Side-chain chemistry of a minibinder against a prolyl isomerase

A surface that mixes carboxylates, histidines and hydrophobic patches poses a chemical problem: a binder must cover the greasy parts while replacing the water it strips from the polar ones. The site here, on a peptidyl-prolyl cis-trans isomerase from Marispirochaeta, was such a surface.

Target sequence: MKIAQDTVVFIDYILNDGDGNLLEKSDREENFAYLHGYGQLPTKLEEALEGKEAGARVQVSLSPEEGFGDRDEKQIISVPRDRFPEDEEIVNGLQVEAETDHGHQVFTIIDIQDNTVTLDGNHPYAGVDLDFDVTVAQVRAATEEELDHGHVHTGDHHH

Starting binder, 86 residues: MYYRRVDRVVTRNEFYRRQGRLRDELLEYLIEEYGFSRREAIRIVNRFLFRQSRPVRVRYRIRLDDDEFFDFMMELFIEFVRRVLR

Predicted structure:
């Protein structure tokens, strides 16, 4: 099956910055899956994958504007210190997941004071040139539920 | 009360799955304010969520004020939309 609008695509990837330093790679135990044609990847990367099939490999370079954008000071927030354990050590650089009724977001702790913790919502790759090296692992048709919601349901089939 | 200790990797796929109410509210905003079709709105919201996603190991899950979180995310989204449209 070829990658096209309304296909679910499973990829393996390596992501480097513009200087060739490794930023991240896909989990060996779980491929990254996306719904093609729905903006889940940067446009330039989706275009390079269009029409490819399992086993294909593409390499795509992105500017910050094409990737994760620039850093924005508006993404820095403060929260009360009591949102964290009083008697447990927290340190700058820890990743925390914030959960609300609306959704969730991951923040980095960047400052810790007696009553306040400062969190940074900026993506670690904000302002970074990106080099994607992508291999297509599998392509399948999306289900009606995936199309209705506009994202992949990588299901465990647990009962 | 306001936190839960965890030690796990949040994947990009999981990040997308857990954005239900926020995602729906962002979609509604685009349809109502800009007149996008549902499919066009989904594309824009997904591109925004990609910028927010990261496969990271998290140590804590904390609770934030729901209205403050929504306002924070909406401000980021509105600015993102303005840059995408021009």

All structures and binding effects were model predictions, and experiments might show otherwise. Each candidate carried two swaps in the binder and was compared with the incumbent, the best design so far, which at first was the starting binder.

With Arg57→Ala and Arg59→Asp, predicted binding was about the same. Both positions lay in a binder loop, and 57 only grazed the target's Gln95 before and after. Asp59 kept the contact with target Leu94 and the main-chain hydrogen bond to Gln95. A bond between backbones needs no particular side chain, which may explain why reversing the charge was tolerated.

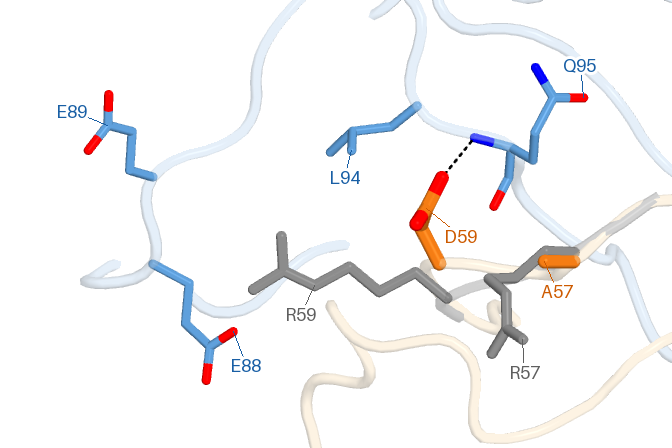
Arg59→Asp and Arg57→Ala near target Leu94 and Gln95, with old side chains gray, new ones orange and target residues blue. Throughout, dashed lines are the polar contacts of just the one model drawn; the text follows the consensus of the predictions, so the two can differ.

The pair Asn46→Leu and Arg59→Lys was predicted to impair binding. Asn46, in the binder's second helix, had hydrogen-bonded to the backbone of target Tyr38 and Gly150. Leucine touched target Leu35 and Gln40 but had no polar group to replace those bonds, a plausible cost. Lys59 kept its backbone bond but lost target Leu94, so it may have contributed.

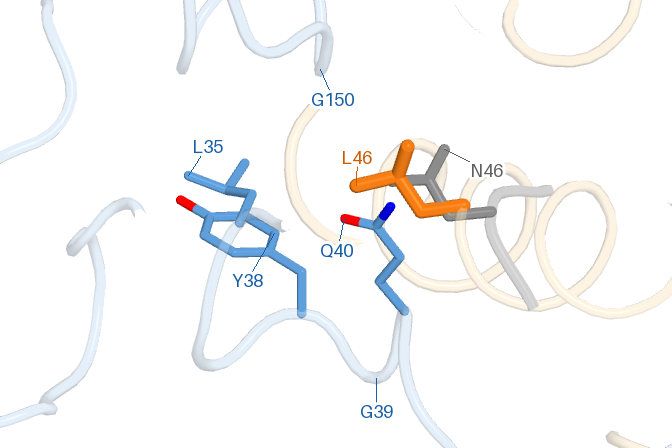
Asn46→Leu with target Leu35, Tyr38, Gly39, Gln40 and Gly150.

Arg5→Lys with Phe50→Leu left predicted binding essentially unchanged. In the binder's first strand, lysine preserved the salt bridge to target Glu88. In the second helix, Leu50 gave up target Gln40 but still covered Leu41, Pro42 and Phe68, so a smaller hydrophobe apparently served this patch adequately.

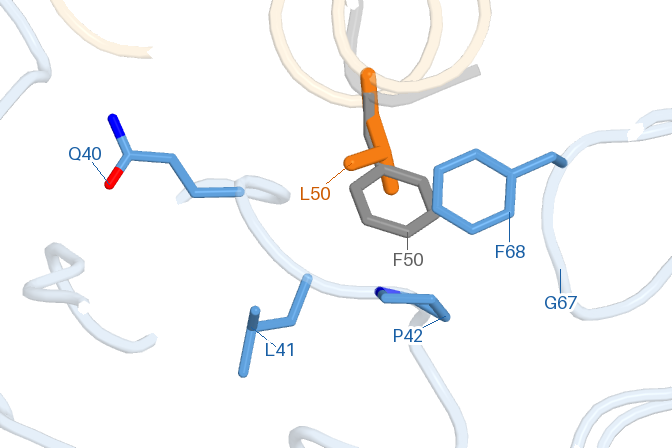
Phe50→Leu beside target Gln40, Leu41, Pro42 and Phe68.

Phe15→Tyr and Arg23→Glu, both in the first helix, had little effect on predicted binding. Position 15 traded contact with target His104 for a hydrogen bond to Gln105. Glu23 lost arginine's bond to the backbone of target His149 and merely brushed His151. Either these contacts mattered little or the changes offset each other.

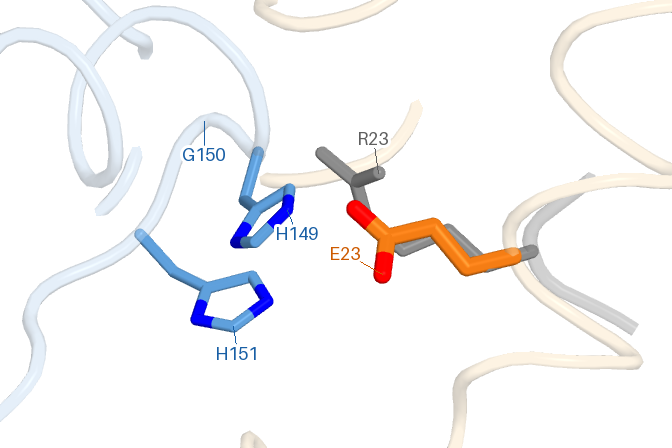
Arg23→Glu near target His149, Gly150 and His151.

Predicted binding held steady with Arg18→Leu and Phe70→Leu. Leu18, in the first helix, stayed against target His104 but forfeited the salt bridges to Glu97 and Glu99. Leu70, in the third helix, still met target His102. Salt bridges can be worth little when water solvates the separated charges well, and that may have applied here.

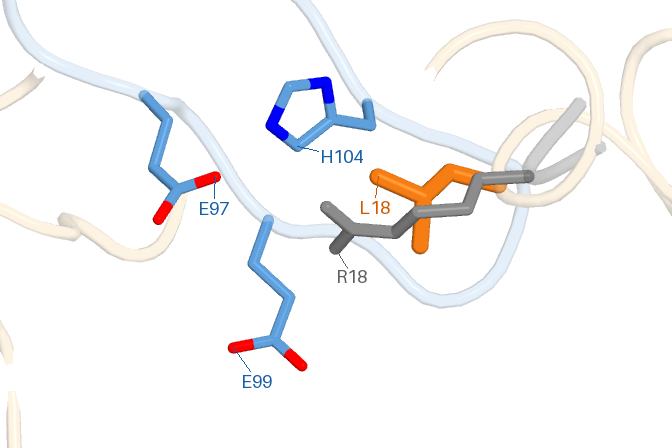
Arg18→Leu with target Glu97, Glu99 and His104.

For Arg8→Lys and Gln19→Arg, predicted binding again stayed level. The loop residue Lys8 made no lasting contact where arginine had paired with target Glu97. Arg19, in the first helix, lost glutamine's hydrogen bond to the backbone of target His104. Neither interaction seemed indispensable, although new contacts elsewhere could have compensated.

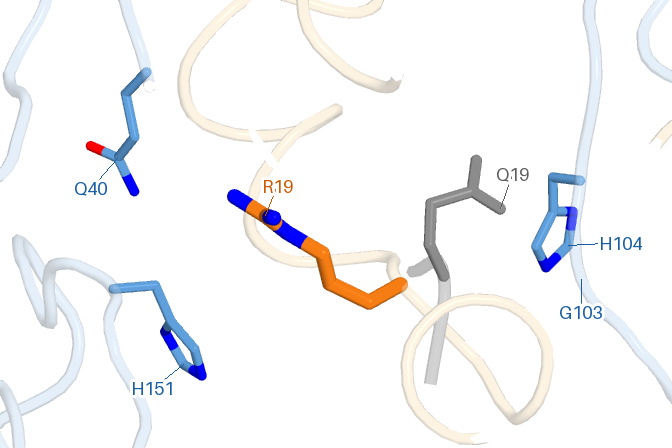
Gln19→Arg near target Gly103, His104 and His151.

Asn13→Phe with Glu75→Thr made no appreciable difference to predicted binding. In the first helix, position 13 went from skimming the target around Phe32 to skimming Val152. In the third, position 75 remained at the fringe of target Lys74. An aromatic ring presumably offered little with no surface to bury it against.

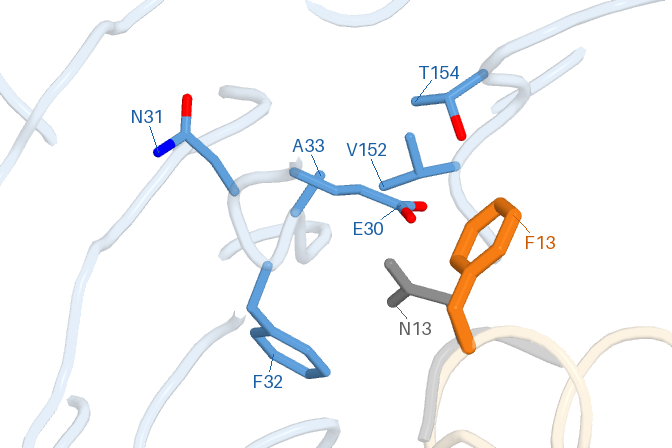
Asn13→Phe near target Asn31, Phe32 and Val152.

Predicted binding was weaker with Asp66→Tyr and Leu76→Gln, both in the third helix. Asp66 had hydrogen-bonded to the target loop of Thr100, Asp101 and His102. Tyrosine removed the like-charge encounter with Asp101, but also those bonds. Gln76 stayed against target Gln75 and added a bond to the Lys74 backbone. The lost polar network was a likely cause, though the swaps were not separated.

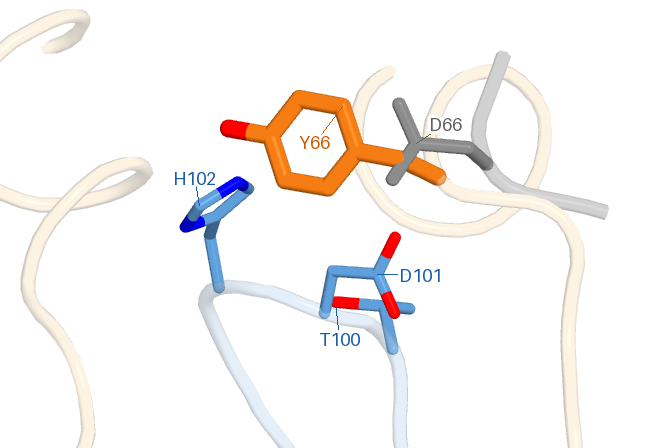
Asp66→Tyr against target Thr100, Asp101 and His102.

Tyr3→Leu together with Arg47→Ser was predicted to diminish binding. Leu3, in the first strand, touched the same target residues as tyrosine: Arg83, Phe84 and Pro85. Ser47, in the second helix, kept the main-chain bond to target Gly39 and added another, but lost Pro42. Smaller side chains may simply have buried less surface.

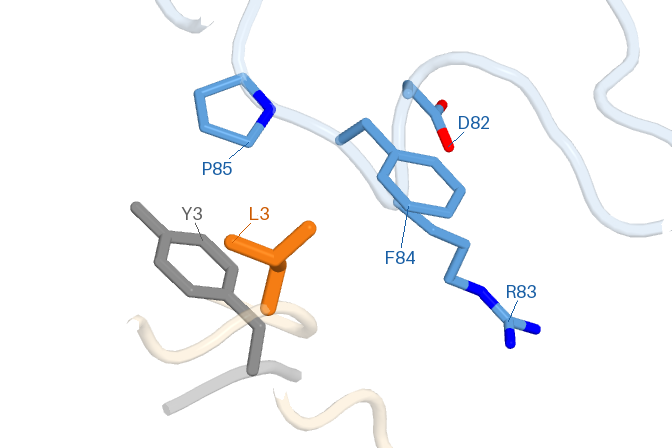
Tyr3→Leu beside target Arg83, Phe84 and Pro85.

Combining Tyr3→Leu with Leu76→Gln also gave weaker predicted binding. This time Leu3 shifted from target Arg83 toward Glu88, and Gln76 had only glancing contact with target Gln75. A flat ring suits both arginine and proline as partners, so tyrosine plausibly fitted better, but each swap had now appeared twice without being tested alone.

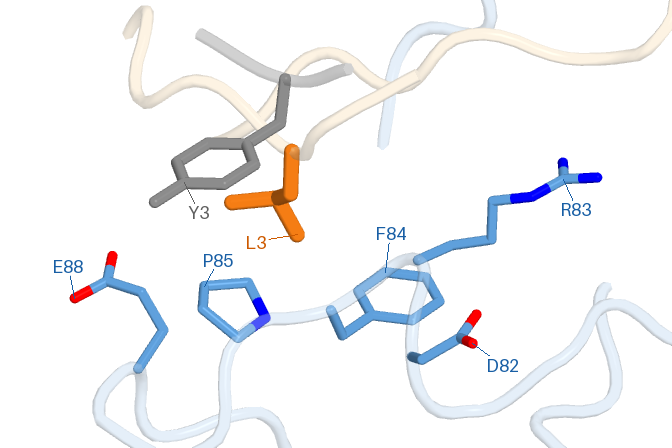
Tyr3→Leu with target Arg83, Phe84, Pro85 and Glu88.

Arg5→Gln and Leu76→Phe were predicted to impair binding. Neutral Gln5 lost the salt bridge to target Glu88, which lysine had preserved in a tolerated candidate, suggesting that positive charge mattered there. Phe76 kept target Gln75 and reached Asp72, a poor partner for a hydrophobic ring. Either swap could have been responsible.

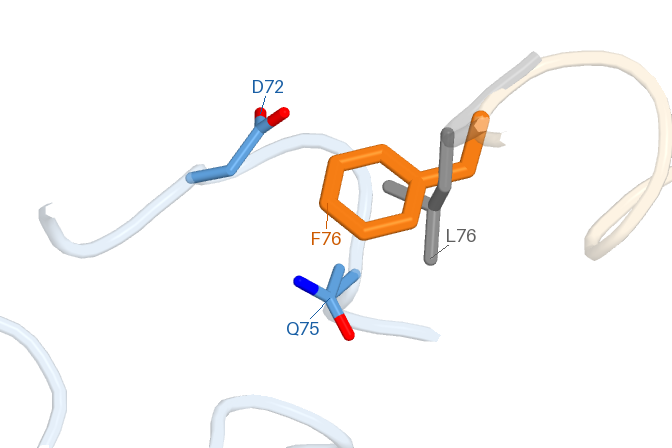
Leu76→Phe near target Asp72 and Gln75.

With Val10→Ser and Arg51→Phe, predicted binding was weaker. The loop position 10 was peripheral with either side chain. Arg51, in the second helix, had both lain against target Phe68 and hydrogen-bonded to the Glu65 backbone. Phenylalanine contacted Gly67 and Phe68 but could not donate that bond, a possible source of the loss.

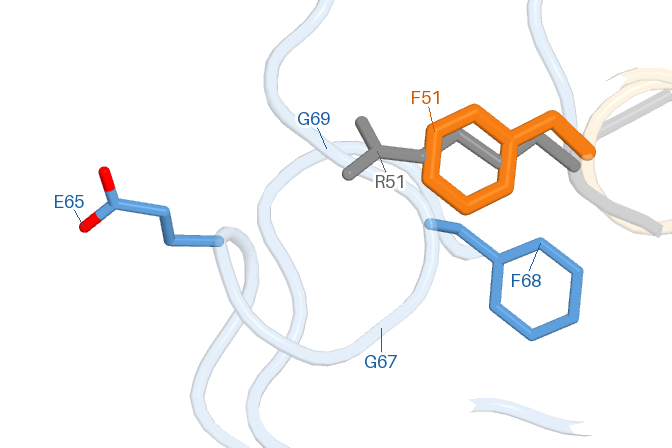
Arg51→Phe with target Glu65, Gly67 and Phe68.

Gln19→Asn and Asp66→Glu were predicted to improve binding. Asn19 kept the bond to the backbone of target His104 and also nestled against that residue. Glu66 retained bonds to target Thr100 and the backbone of Asp101 and His102, and lay more closely against Thr100, though the like charge of Asp101 remained near. Adjusting length while preserving chemistry may have refined the fit at either position. Both swaps were carried forward in the new incumbent.

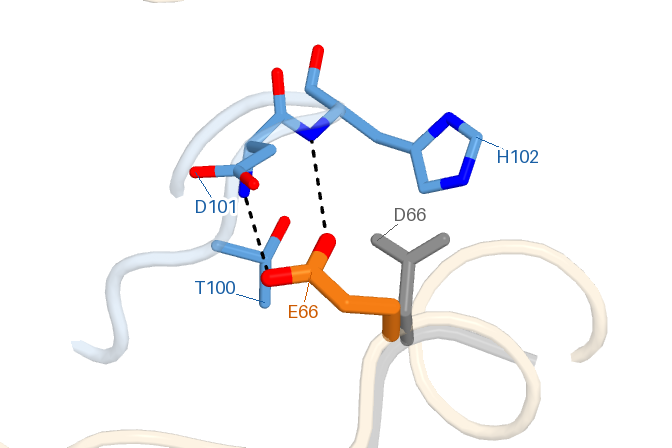
Asp66→Glu against target Thr100, Asp101 and His102.

Against this incumbent, Arg47→Ser and Arg54→Gln left predicted binding much the same. Ser47 again bonded to target Gly39. In the loop after the second helix, Gln54 lost arginine's bonds to the backbone of target Val106 and Asn122 but remained against His123 and Pro124. The tolerance of Ser47 here pointed, indirectly, to Leu3 as the earlier liability.

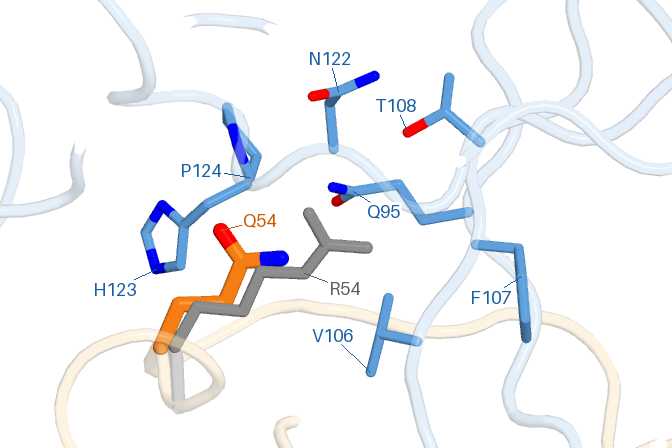
Arg54→Gln near target Val106, Asn122, His123 and Pro124.

Phe50→Trp with Val56→Thr produced no clear change in predicted binding. The larger indole kept target Pro42 and Phe68 and extended to Gly67 and Phe132. The loop residue Thr56 retained target Val106 but lost Gln95. A gain at one position might have masked a loss at the other.

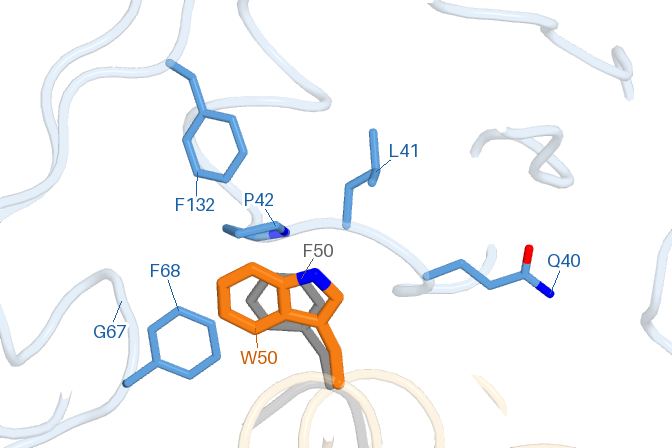
Phe50→Trp with target Pro42, Gly67, Phe68 and Phe132.

Arg18→Gln and Val56→Arg were predicted to diminish binding. Gln18 exchanged the salt bridges with target Glu97 and Glu99 for a hydrogen bond to Glu97. Arg56 bonded to target Gln95 and Thr108 but left Val106. Since Leu18 had been tolerated without those bridges in the starting background, suspicion fell more on the long, charged side chain at 56.

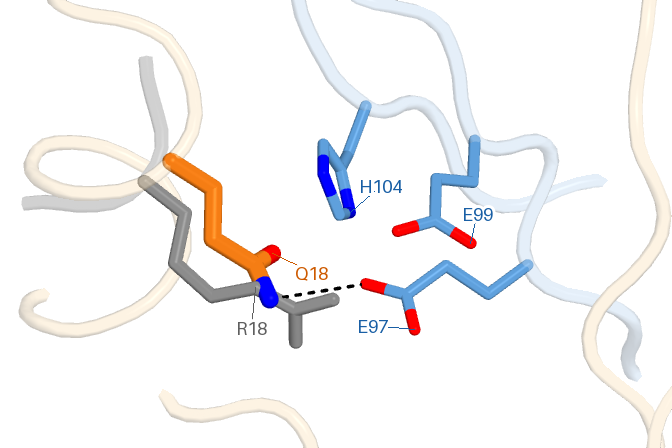
Arg18→Gln beside target Glu97, Glu99 and His104.

Predicted binding was stronger with Phe50→Trp and Ser53→Ala. Trp50 again spanned target Pro42, Gly67, Phe68 and Phe132. The loop residue Ala53 kept its backbone bond to target His123, which needed no hydroxyl, while binder Gln52 and Arg54 gained contacts with target Gln105. Greater burial by tryptophan was a reasonable explanation, but its earlier pairing had been neutral, so it could not take sole credit. This candidate became the incumbent.

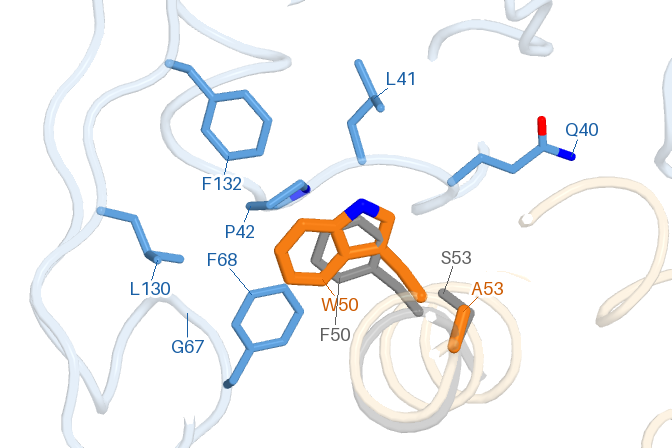
Phe50→Trp and Ser53→Ala with target Pro42, Phe68, Leu130 and Phe132.

Leu22→Gly and Glu66→Asp made predicted binding much weaker. Gly22 kept the main-chain bond to target His102, but glycine's flexibility tends to destabilize helices and may have loosened the binder's first. Asp66 held on to target Asp101 while losing the bonds to Thr100 and His102. Aspartate had made those bonds in the starting binder, so shortness alone was an insufficient explanation; the two swaps may have jointly disturbed the grip on this loop.

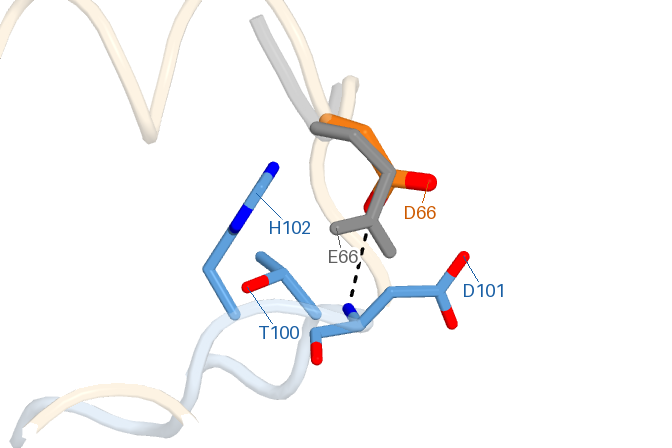
Glu66→Asp against target Thr100, Asp101 and His102.

The best design therefore carried Gln19→Asn, Phe50→Trp, Ser53→Ala and Asp66→Glu. Its predicted binding was much stronger than that of the start, and its interface was modelled with confidence.

Best binder: MYYRRVDRVVTRNEFYRRNGRLRDELLEYLIEEYGFSRREAIRIVNRFLWRQARPVRVRYRIRLDEDEFFDFMMELFIEFVRRVLR

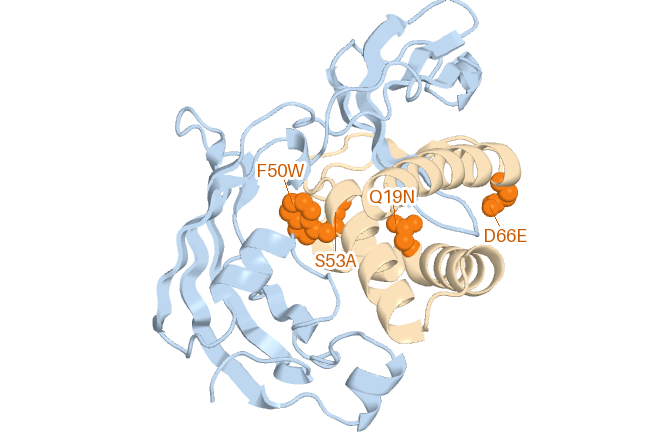
The whole complex, with the target pale blue, the binder pale orange and side chains that differ from the start as orange spheres.

For this target, the predictions favored a close polar fit around its Thr100 to His104 loop, with glutamate at binder position 66 and asparagine at 19. They favored a hydrophobe at 50, tryptophan in the best design alongside Ala53, over the target's Pro42, Phe68 and Phe132. They also supported keeping tyrosine at 3 beside target Arg83 and Pro85, a positive charge at 5 for target Glu88, hydrogen-bond donors at 46 and 51, a compact residue at 56 and leucine at 76. Binder Arg59 to Ile62 held the target's Gln95 to Glu99 strand through backbone bonds, with Tyr60 and Ile62 supplying hydrophobic cover, though those two were never varied.

The predictions disfavored glycine at helical position 22, arginine at 56, and hydrophobic replacements for the hydrogen-bonding side chains at 46, 51 and 66. Because every swap came with a partner, these preferences remained inferences about the individual positions.